# Side-chain preferences of a nanobody designed against the ribonuclease VapC

The target was the bacterial ribonuclease VapC: MSIPSRCVVDASVGIKLIVCEDLSDQATELLSDPHVALDVPDLFFVECANVLWKKVRRGEYLADDAVGDLADLRDIEPSIVSTADLVERAFLIANAEDISAYDACYVALADSLAVPLVTADDRLAAKLAGTGHRVLTLGEM

The starting binder was a 115-residue nanobody (VHH): EVQLVESGGGLVQAGESLRLSCAASGSVRGIKRMGWYRQPPGKQREGVAAIRGDGTKNYAESVKGRFAISKANAKNTVYLQMNSLRPEDTAVYYCKVRVGLKRYWGQGTQVTVSS

This is the structural model for those sequences.
Amino acid sequence: MSIPSRCVVDASVGIKLIVCEDLSDQATELLSDPHVALDVPDLFFVECANVLWKKVRRGEYLADDAVGDLADLRDIEPSIVSTADLVERAFLIANAEDISAYDACYVALADSLAVPLVTADDRLAAKLAGTGHRVLTLGEM
Amino acid sequence: EVQLVESGGGLVQAGESLRLSCAASGSVRGIKRMGWYRQPPGKQREGVAAIRGDGTKNYAESVKGRFAISKANAKNTVYLQMNSLRPEDTAVYYCKVRVGLKRYWGQGTQVTVSS
Repeated sequence: MSIPSRCVVDASVGIKLIVCEDLSDQATELLSDPHVALDVPDLFFVECANVLWKKVRRGEYLADDAVGDLADLRDIEPSIVSTADLVERAFLIANAEDISAYDACYVALADSLAVPLVTADDRLAAKLAGTGHRVLTLGEM
Repeated sequence: EVQLVESGGGLVQAGESLRLSCAASGSVRGIKRMGWYRQPPGKQREGVAAIRGDGTKNYAESVKGRFAISKANAKNTVYLQMNSLRPEDTAVYYCKVRVGLKRYWGQGTQVTVSS
């Protein structure tokens, strides 16, 4: 089980760092390793914010904790790519693989960089298994 | 590695007060936040109150004006003063501590408020 030297991470990994005890050690190891170059589409931050907002709205999470968590994700300083630069390729991937355009943005970025996408979403990983897209699950790391 | 020890829970009557404590030990340098969450019977865990290293406090709306959070930095301990307790405050109360990117949760302490 080796950590890649460069990868794309999706919001499911960011959320494992923040709010989930299961796999949070693996997410922390990946996201805090200075030898791993991390890339995300700008969508990553919006998706994490939306998950936290839903938890706050339901009373499950304190708003101040959520703001601090988003600041922590920003302070990881991943390389950020505009979804405007990804969306055409992402659409083709979404259509071919029957995944959401949101997920396909991460796949498109990983393909463009020739690096793996790391996800904590086992359903996404299963849908992409046997395709030409490199996907690693957080649990197998 | 951080260990959290909660104390101060118990059975009280409505309108009474309790004070919860959570002491953090181990690798406790750089604590960014300490706070409390609670899980009422049969419900999802919910946020109660938190305090930052700089003293900034945040409360859930349901407890504002009744609960007060504070800390003793020298002891790495956070306190929750719970006044004017109501039966709906009955829950297991969990301490949460943030150190760097790591989040630590205590094992919980039961608070039961009878009418």

Residues are numbered sequentially along each chain, not by an antibody scheme. All structures and binding effects described here came from computation, and none is an experimental finding.

The site was largely helical and rich in acidic residues, including the target's Asp25, Asp64, Asp65, Asp69 and Asp72. It also offered nonpolar surface at Leu17, Ile18 and Ile76, and a loop running from Gly59 to Leu62. The nanobody met the aspartates with basic side chains from all three CDRs and laid its framework against the loop. Each mutant was made from, and compared with, the best design so far, called the incumbent.

## 1. V28T/R98K/R103Y

In the starting binder, Val28 of CDR1 had no stable contact with the target. In CDR3, Arg98 formed a salt bridge with the target's Asp72, and Arg103 with Asp69 and Asp72. The mutant was predicted to strengthen binding and became the incumbent.

Lys98 now bridged both aspartates, while Tyr103 packed on Ile18 and Asp69 and hydrogen-bonded to Tyr61 and Asp69. Thr28 made no steady contact, and the binder's Lys102 stopped packing on Thr28 of the target. One lysine may have served the acidic pair well enough to free position 103 for packing, although no edit was isolated.

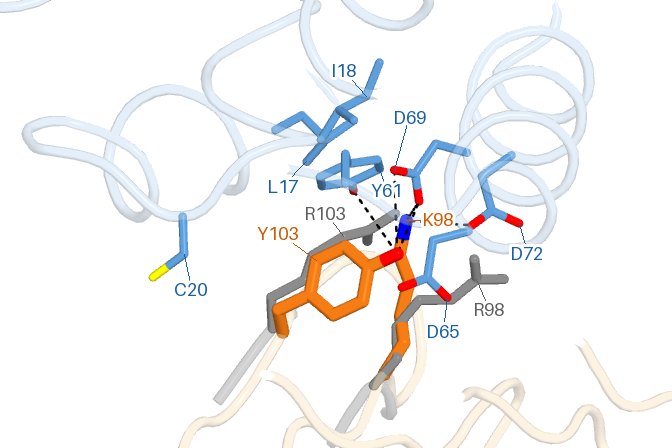
R103Y and R98K near the target's Ile18, Tyr61, Asp69 and Asp72, with old side chains in gray, new ones in orange and target residues in blue. Here and below, any dashes link polar atoms that lie close in one sampled model; the text goes by what most predictions agree on, which may be fewer bonds.

## 2. R52Y/K98H/L101N

The binder's Arg52, in CDR2, packed and paired with Asp64; Lys98 bridged Asp69 and Asp72; and Leu101, in CDR3, rested on Leu17. Replacing all three was predicted to weaken binding greatly, and the incumbent stood.

No reliable binding mode emerged. Losing two positive charges opposite aspartates and making a hydrophobic contact polar could each have contributed.

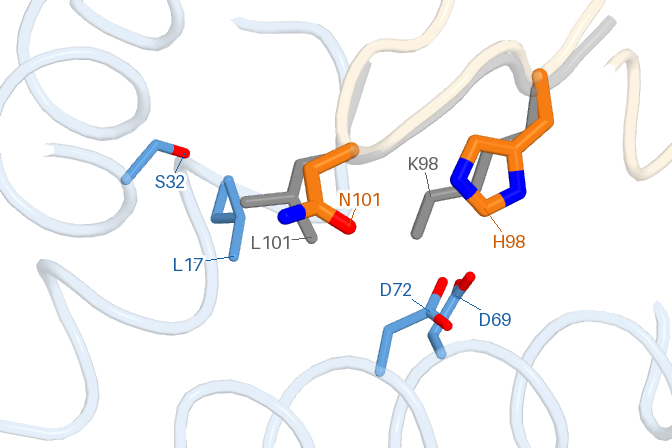
L101N and K98H beside the target's Leu17, Ser32, Asp69 and Asp72.

## 3. Y59E

Tyr59 of the binder's CDR2 only grazed the target's Leu62. Glutamate there left predicted binding essentially unchanged, and the edit was not kept.

Glu59 made no lasting contact, so it probably lay too far out for the acidic surface to repel it.

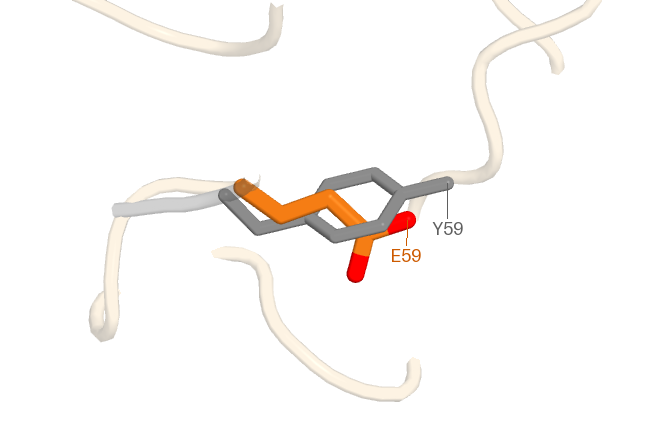
Y59E, with no target residue near enough to be drawn.

## 4. Y103P

The binder's Tyr103 packed on Ile18 and Asp69 and hydrogen-bonded to Tyr61 and Asp69. Proline was predicted neither to strengthen nor to weaken binding, so tyrosine remained.

Pro103 gave up those contacts and packed on the target's Cys20. The even exchange suggested that the tyrosine's hydrogen bonds added little net stability.

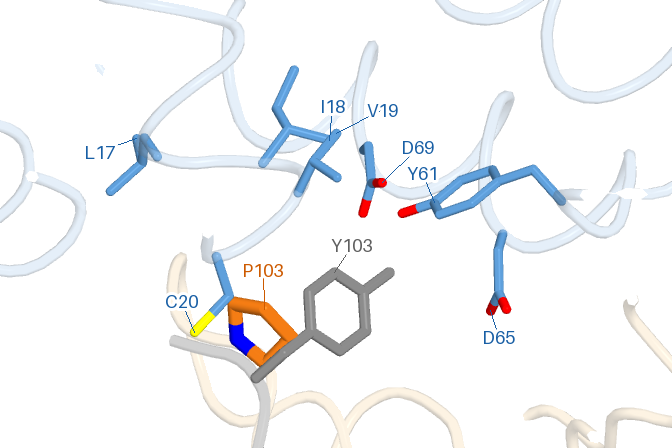
Y103P among the target's Ile18, Cys20, Tyr61 and Asp69.

## 5. A50M/R52N/L101W

In CDR2, Ala50 lightly touched the target's Leu62 and Asp65, and Arg52 paired with Asp64, while Leu101 of CDR3 packed on Leu17. Together the edits were predicted to weaken binding and were discarded.

Trp101 spread across Leu17, Ile18, Asp72 and Ile76, but Met50 and Asn52 held no steady contact, and the nanobody shifted. Its Lys32 switched salt-bridge partners from Asp72 to Asp75, its Arg33 lost the bridge to Asp65, and its Tyr37 stopped packing on Tyr61. Added bulk may have displaced the binder just as the Arg52 anchor was removed.

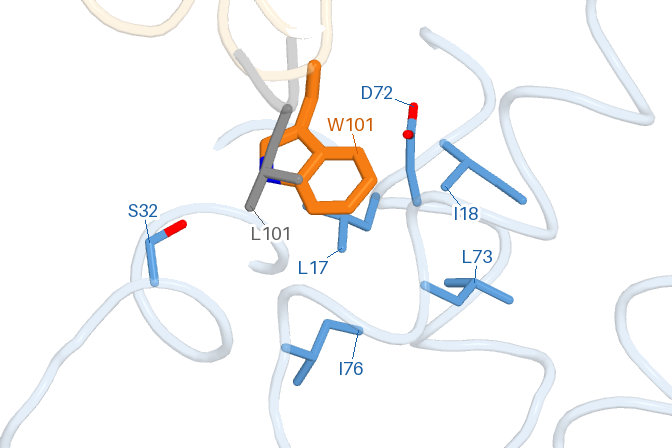
L101W against the target's Leu17, Ile18, Asp72 and Ile76.

## 6. K32R/Y103P

Lys32 of CDR1 formed a salt bridge with the target's Asp72, and Tyr103 contacted Ile18, Tyr61 and Asp69. This pair of edits was predicted to weaken binding, leaving the incumbent in place.

Arg32 kept the bridge and also packed on Asp72, whereas Pro103 merely brushed Leu17. Since Y103P alone had been neutral, K32R or the combination was probably responsible, though the arginine's contacts showed no defect.

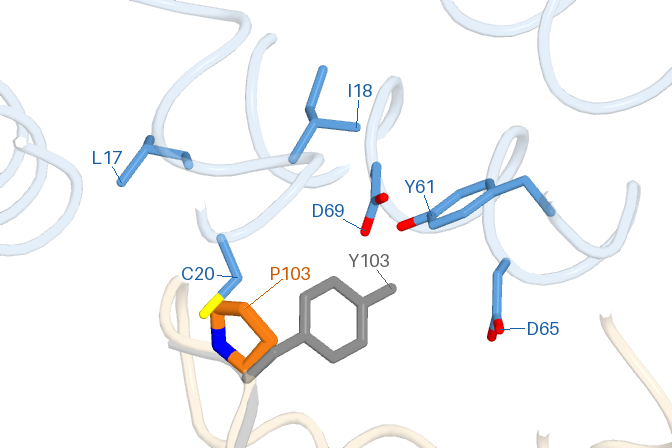
Y103P near the target's Leu17, Ile18, Cys20 and Tyr61.

## 7. G100E

Gly100 of CDR3 made only glancing contact with the target's Asp72. Predicted binding was about the same with glutamate, and glycine was retained.

Glu100 was equally peripheral, its charge presumably directed toward solvent.

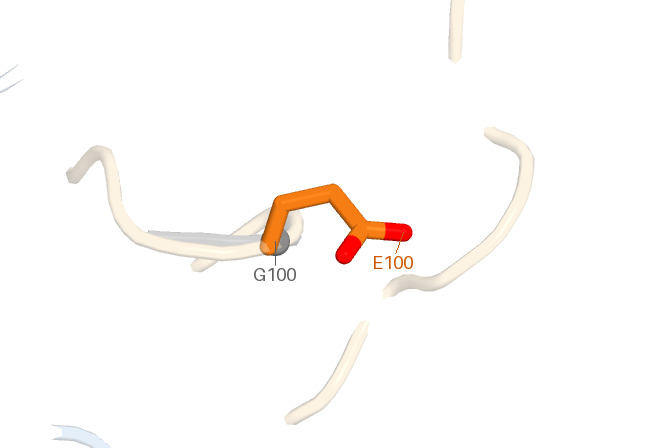
G100E, with no target residue close enough to appear.

## 8. Y103H

Histidine replaced the binder's Tyr103, which lay on Ile18 and hydrogen-bonded to Tyr61 and Asp69. No appreciable change in binding was predicted, and the incumbent stayed.

His103 kept only the packing on Ile18. Elsewhere, the binder's Arg33 gained packing on Asp65 but lost a bridge to Asp72, and its Trp105 left Cys20. Again the hydrogen bonds at position 103 appeared dispensable.

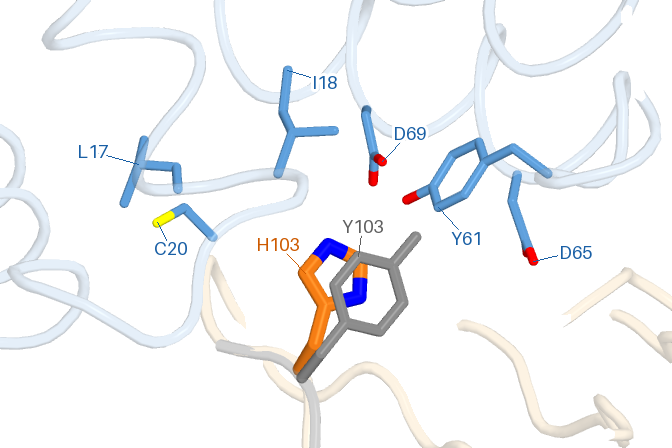
Y103H beside the target's Ile18, Cys20, Tyr61 and Asp69.

## 9. Y103I

The same tyrosine, with its packing on Ile18 and polar contacts to Tyr61 and Asp69, was changed to isoleucine. This edit was predicted to strengthen binding and was carried forward.

Ile103 packed on the target's Ile18, and the binder's Lys32 gained packing on Asp72. A branched aliphatic side chain probably suited this nonpolar patch better than the rings tried, with no polar group to desolvate.

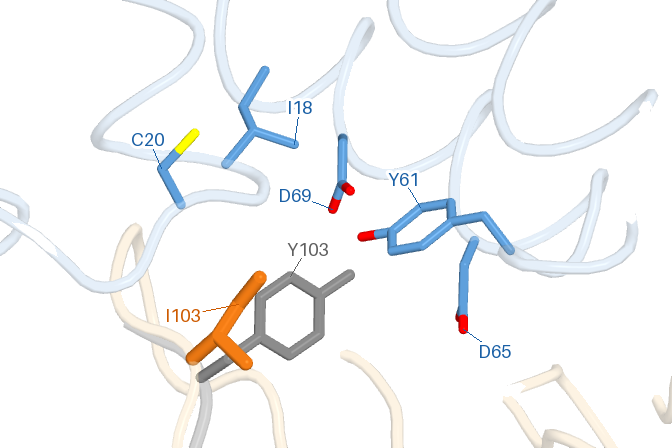
Y103I with the target's Ile18, Cys20, Tyr61 and Asp69.

## 10. L101Y/I103Y

The binder's Leu101 now packed on Leu17, Asp72 and Ile76, and Ile103 on Ile18. Tyrosine at both positions was predicted to weaken binding and was rejected.

Tyr101 kept the leucine's partners, but Tyr103 packed and hydrogen-bonded with Asp69 instead of resting on Ile18, and Lys32 lost its packing on Asp72. Undoing Y103I could explain the decline, leaving the effect of Tyr101 uncertain.

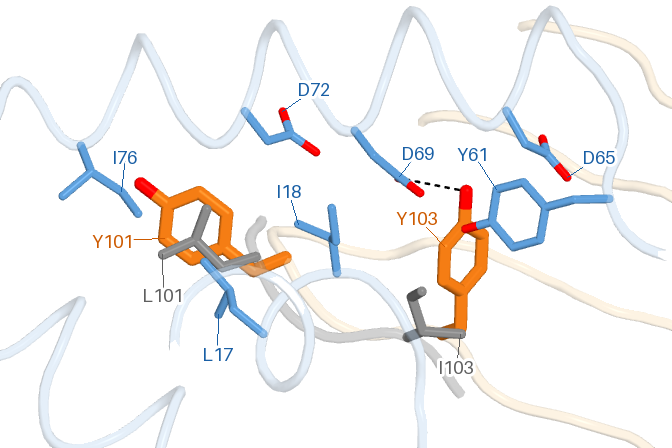
L101Y and I103Y near the target's Leu17, Ile18, Asp69, Asp72 and Ile76.

## 11. K96L/K102G

In CDR3, Lys96 hydrogen-bonded to the target's Tyr61 and paired with Asp65, while Lys102 paired with Asp25. The mutant was predicted to weaken binding sharply and was set aside.

Leu96 found no stable partner, and Gly102 scarcely reached the target's Thr28. The binder's Arg33 lost its contacts with Gly68 and Asp72, and Tyr37 its packing on Leu62. New packing by Arg33 on Asp65 and Ile103 on Leu17 apparently could not offset the lost salt bridges.

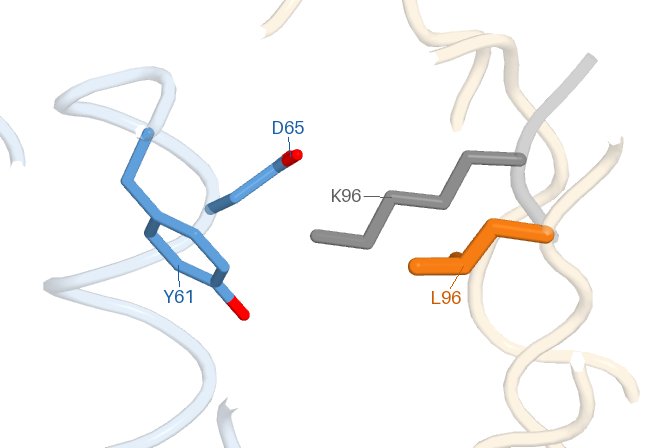
K96L next to the target's Tyr61 and Asp65.

## 12. R33E/K98R/I103V

Arg33 of CDR1 bridged the target's Asp65, Asp69 and Asp72 and lay against Gly68. Lys98 shared Asp69 and Asp72, and Ile103 packed on Ile18. These edits were predicted to weaken binding severely, and none was kept.

The complex could not be modelled with confidence. Placing a carboxylate among aspartates made R33E the likeliest cause, as the other edits were conservative, but it was not tested alone.

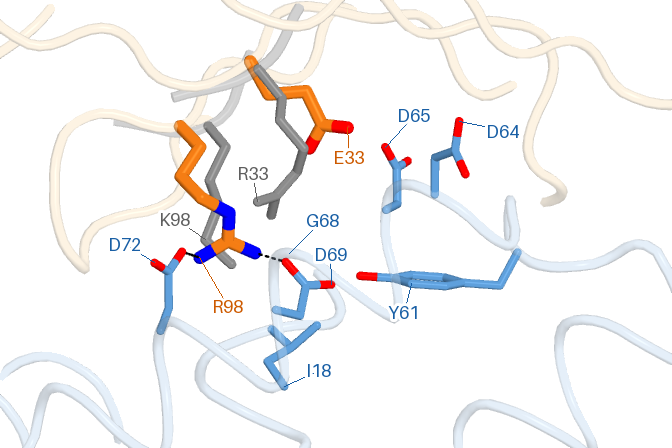
R33E and K98R facing the target's Asp65, Gly68, Asp69 and Asp72.

## 13. K32R/K96M/L101V

The binder's Lys32 packed and paired with Asp72, Lys96 engaged Tyr61 and Asp65, and Leu101 covered Leu17, Asp72 and Ile76. A large weakening of binding was predicted, so the incumbent held.

The nanobody's placement became uncertain. Methionine cannot reproduce the lysine's salt bridge, valine reaches less far than leucine, and K32R was already suspect, so any of them may have mattered.

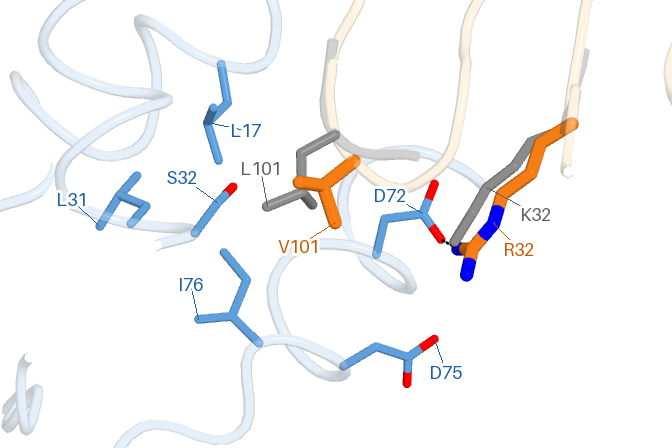
L101V and K32R near the target's Leu17, Asp72, Asp75 and Ile76.

## 14. R33H/L101I

These edits altered the binder's Arg33, partner of Asp65, Asp69 and Asp72, and Leu101, which sat on Leu17, Asp72 and Ile76. They were predicted to weaken binding substantially and were dropped.

No dependable model of the complex resulted. Histidine, shorter and mostly neutral, probably could not span the acidic cluster, and isoleucine's different branching may also have fitted poorly.

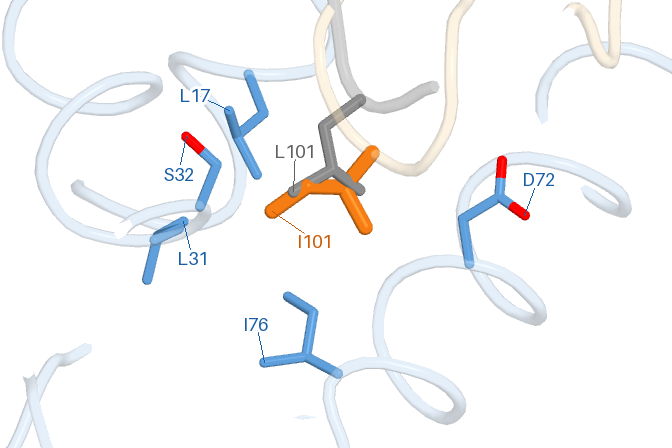
L101I among the target's Leu17, Leu31, Ser32, Asp72 and Ile76.

## 15. A50N/N58H

In CDR2, Ala50 had only slight contact with the target's Leu62 and Asp65, while Asn58 packed on and hydrogen-bonded to Asp64. The mutant was predicted to strengthen binding and replaced the incumbent.

Asn50 packed on Leu62, Asp64 and Asp65 and hydrogen-bonded to both aspartates. His58 preserved the contacts with Asp64, although Lys32 lost its packing on Asp72. A small amide plausibly filled a polar gap that neither alanine nor methionine had used, but the two edits were not separated.

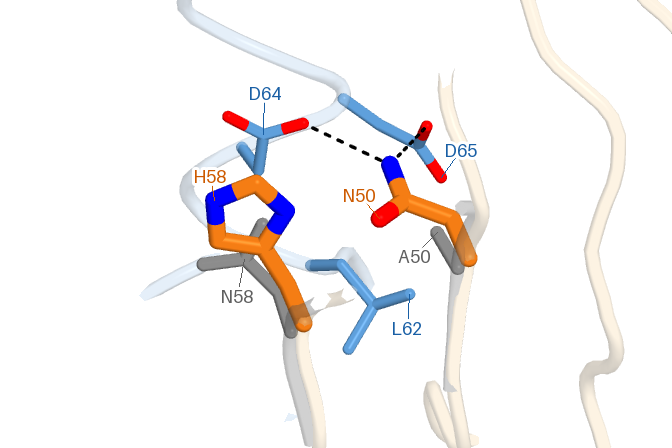
A50N and N58H beside the target's Leu62, Asp64 and Asp65.

## 16. H58S/I103H

The binder's His58 packed on and hydrogen-bonded to Asp64, and Ile103 lay against Ile18 and Cys20. Changing both was predicted to weaken binding, and the incumbent remained.

Ser58 kept the packing but not the hydrogen bond, and neighbouring Asn50 lost hold of Asp65. His103 packed on Ile18 and hydrogen-bonded to the backbone of Leu17 and Ile18, yet left Cys20. Both a loosened CDR2 network and reduced nonpolar packing may have contributed.

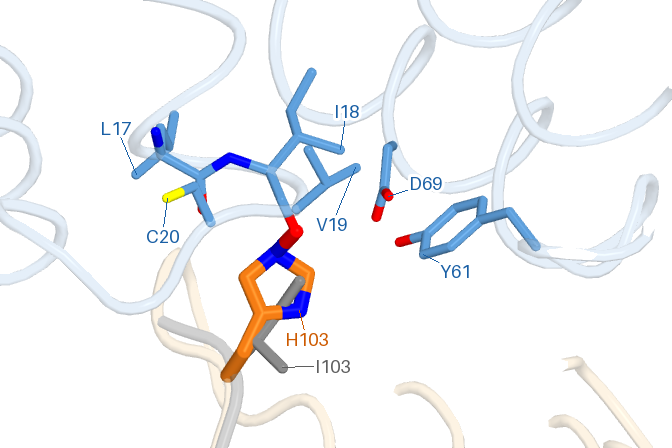
I103H near the target's Leu17, Ile18 and Cys20.

## 17. G100A

Gly100 of the binder hardly touched the target's Asp72. Alanine made no clear difference to predicted binding and was not adopted.

Ala100 stayed just as marginal, consistent with a tolerant position at the interface rim.

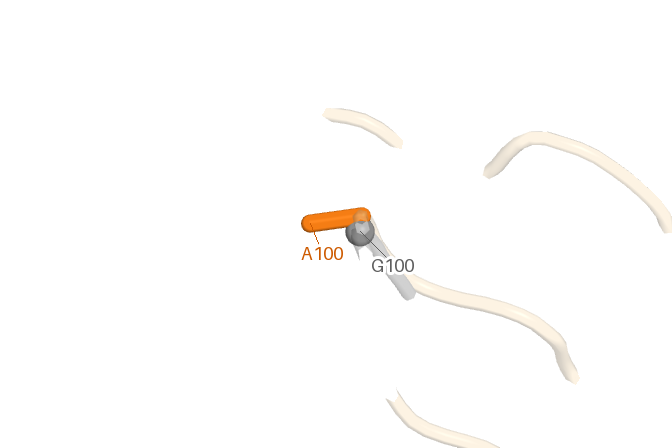
G100A, with no target residue within range to be drawn.

## What the target wants from a binder

The best design was mutant 15, carrying V28T/A50N/N58H/R98K/R103I. It had a confidently modelled interface and was predicted to bind far more strongly than the starting nanobody.

Its sequence was: EVQLVESGGGLVQAGESLRLSCAASGSTRGIKRMGWYRQPPGKQREGVANIRGDGTKHYAESVKGRFAISKANAKNTVYLQMNSLRPEDTAVYYCKVKVGLKIYWGQGTQVTVSS

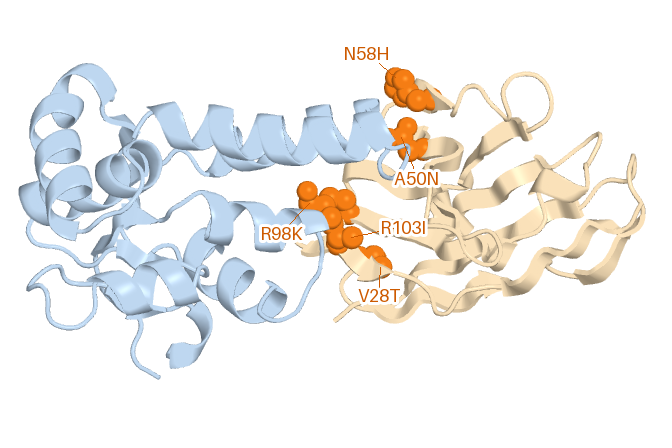
The final complex, with the target in pale blue, the binder in pale orange and side chains differing from the start as orange spheres.

The predictions favored long, basic side chains opposite the target's aspartates. The binder's Arg33 spanned Asp65, Asp69 and Asp72, supported by Lys96 at Asp65 and Lys98 at Asp69 and Asp72. Lys32 also paired with Asp72, Arg52 with Asp64 and Lys102 with Asp25. Around Asp64 and Asp65, they favored the hydrogen-bond donors Asn50 and His58 together.

Against the nonpolar surface they favored medium-sized aliphatic residues: Leu101 on Leu17, Leu31 and Ile76, and Ile103 on Ile18 and Cys20. Only Ile103 was supported by a single-edit gain. Framework residues Tyr37, Gln44 and Gly47 held the target's Gly59–Leu62 loop and Trp105 touched Cys20, but none was varied, while positions 59 and 100 tolerated the changes tried.

The predictions argued against neutralizing or reversing the charges at positions 33, 52, 96, 98 and 102, and against replacing Lys32 or Leu101 even conservatively, although all these warnings came from combined edits. They also gave no reason to trade aliphatic packing at position 103 for extra hydrogen bonds.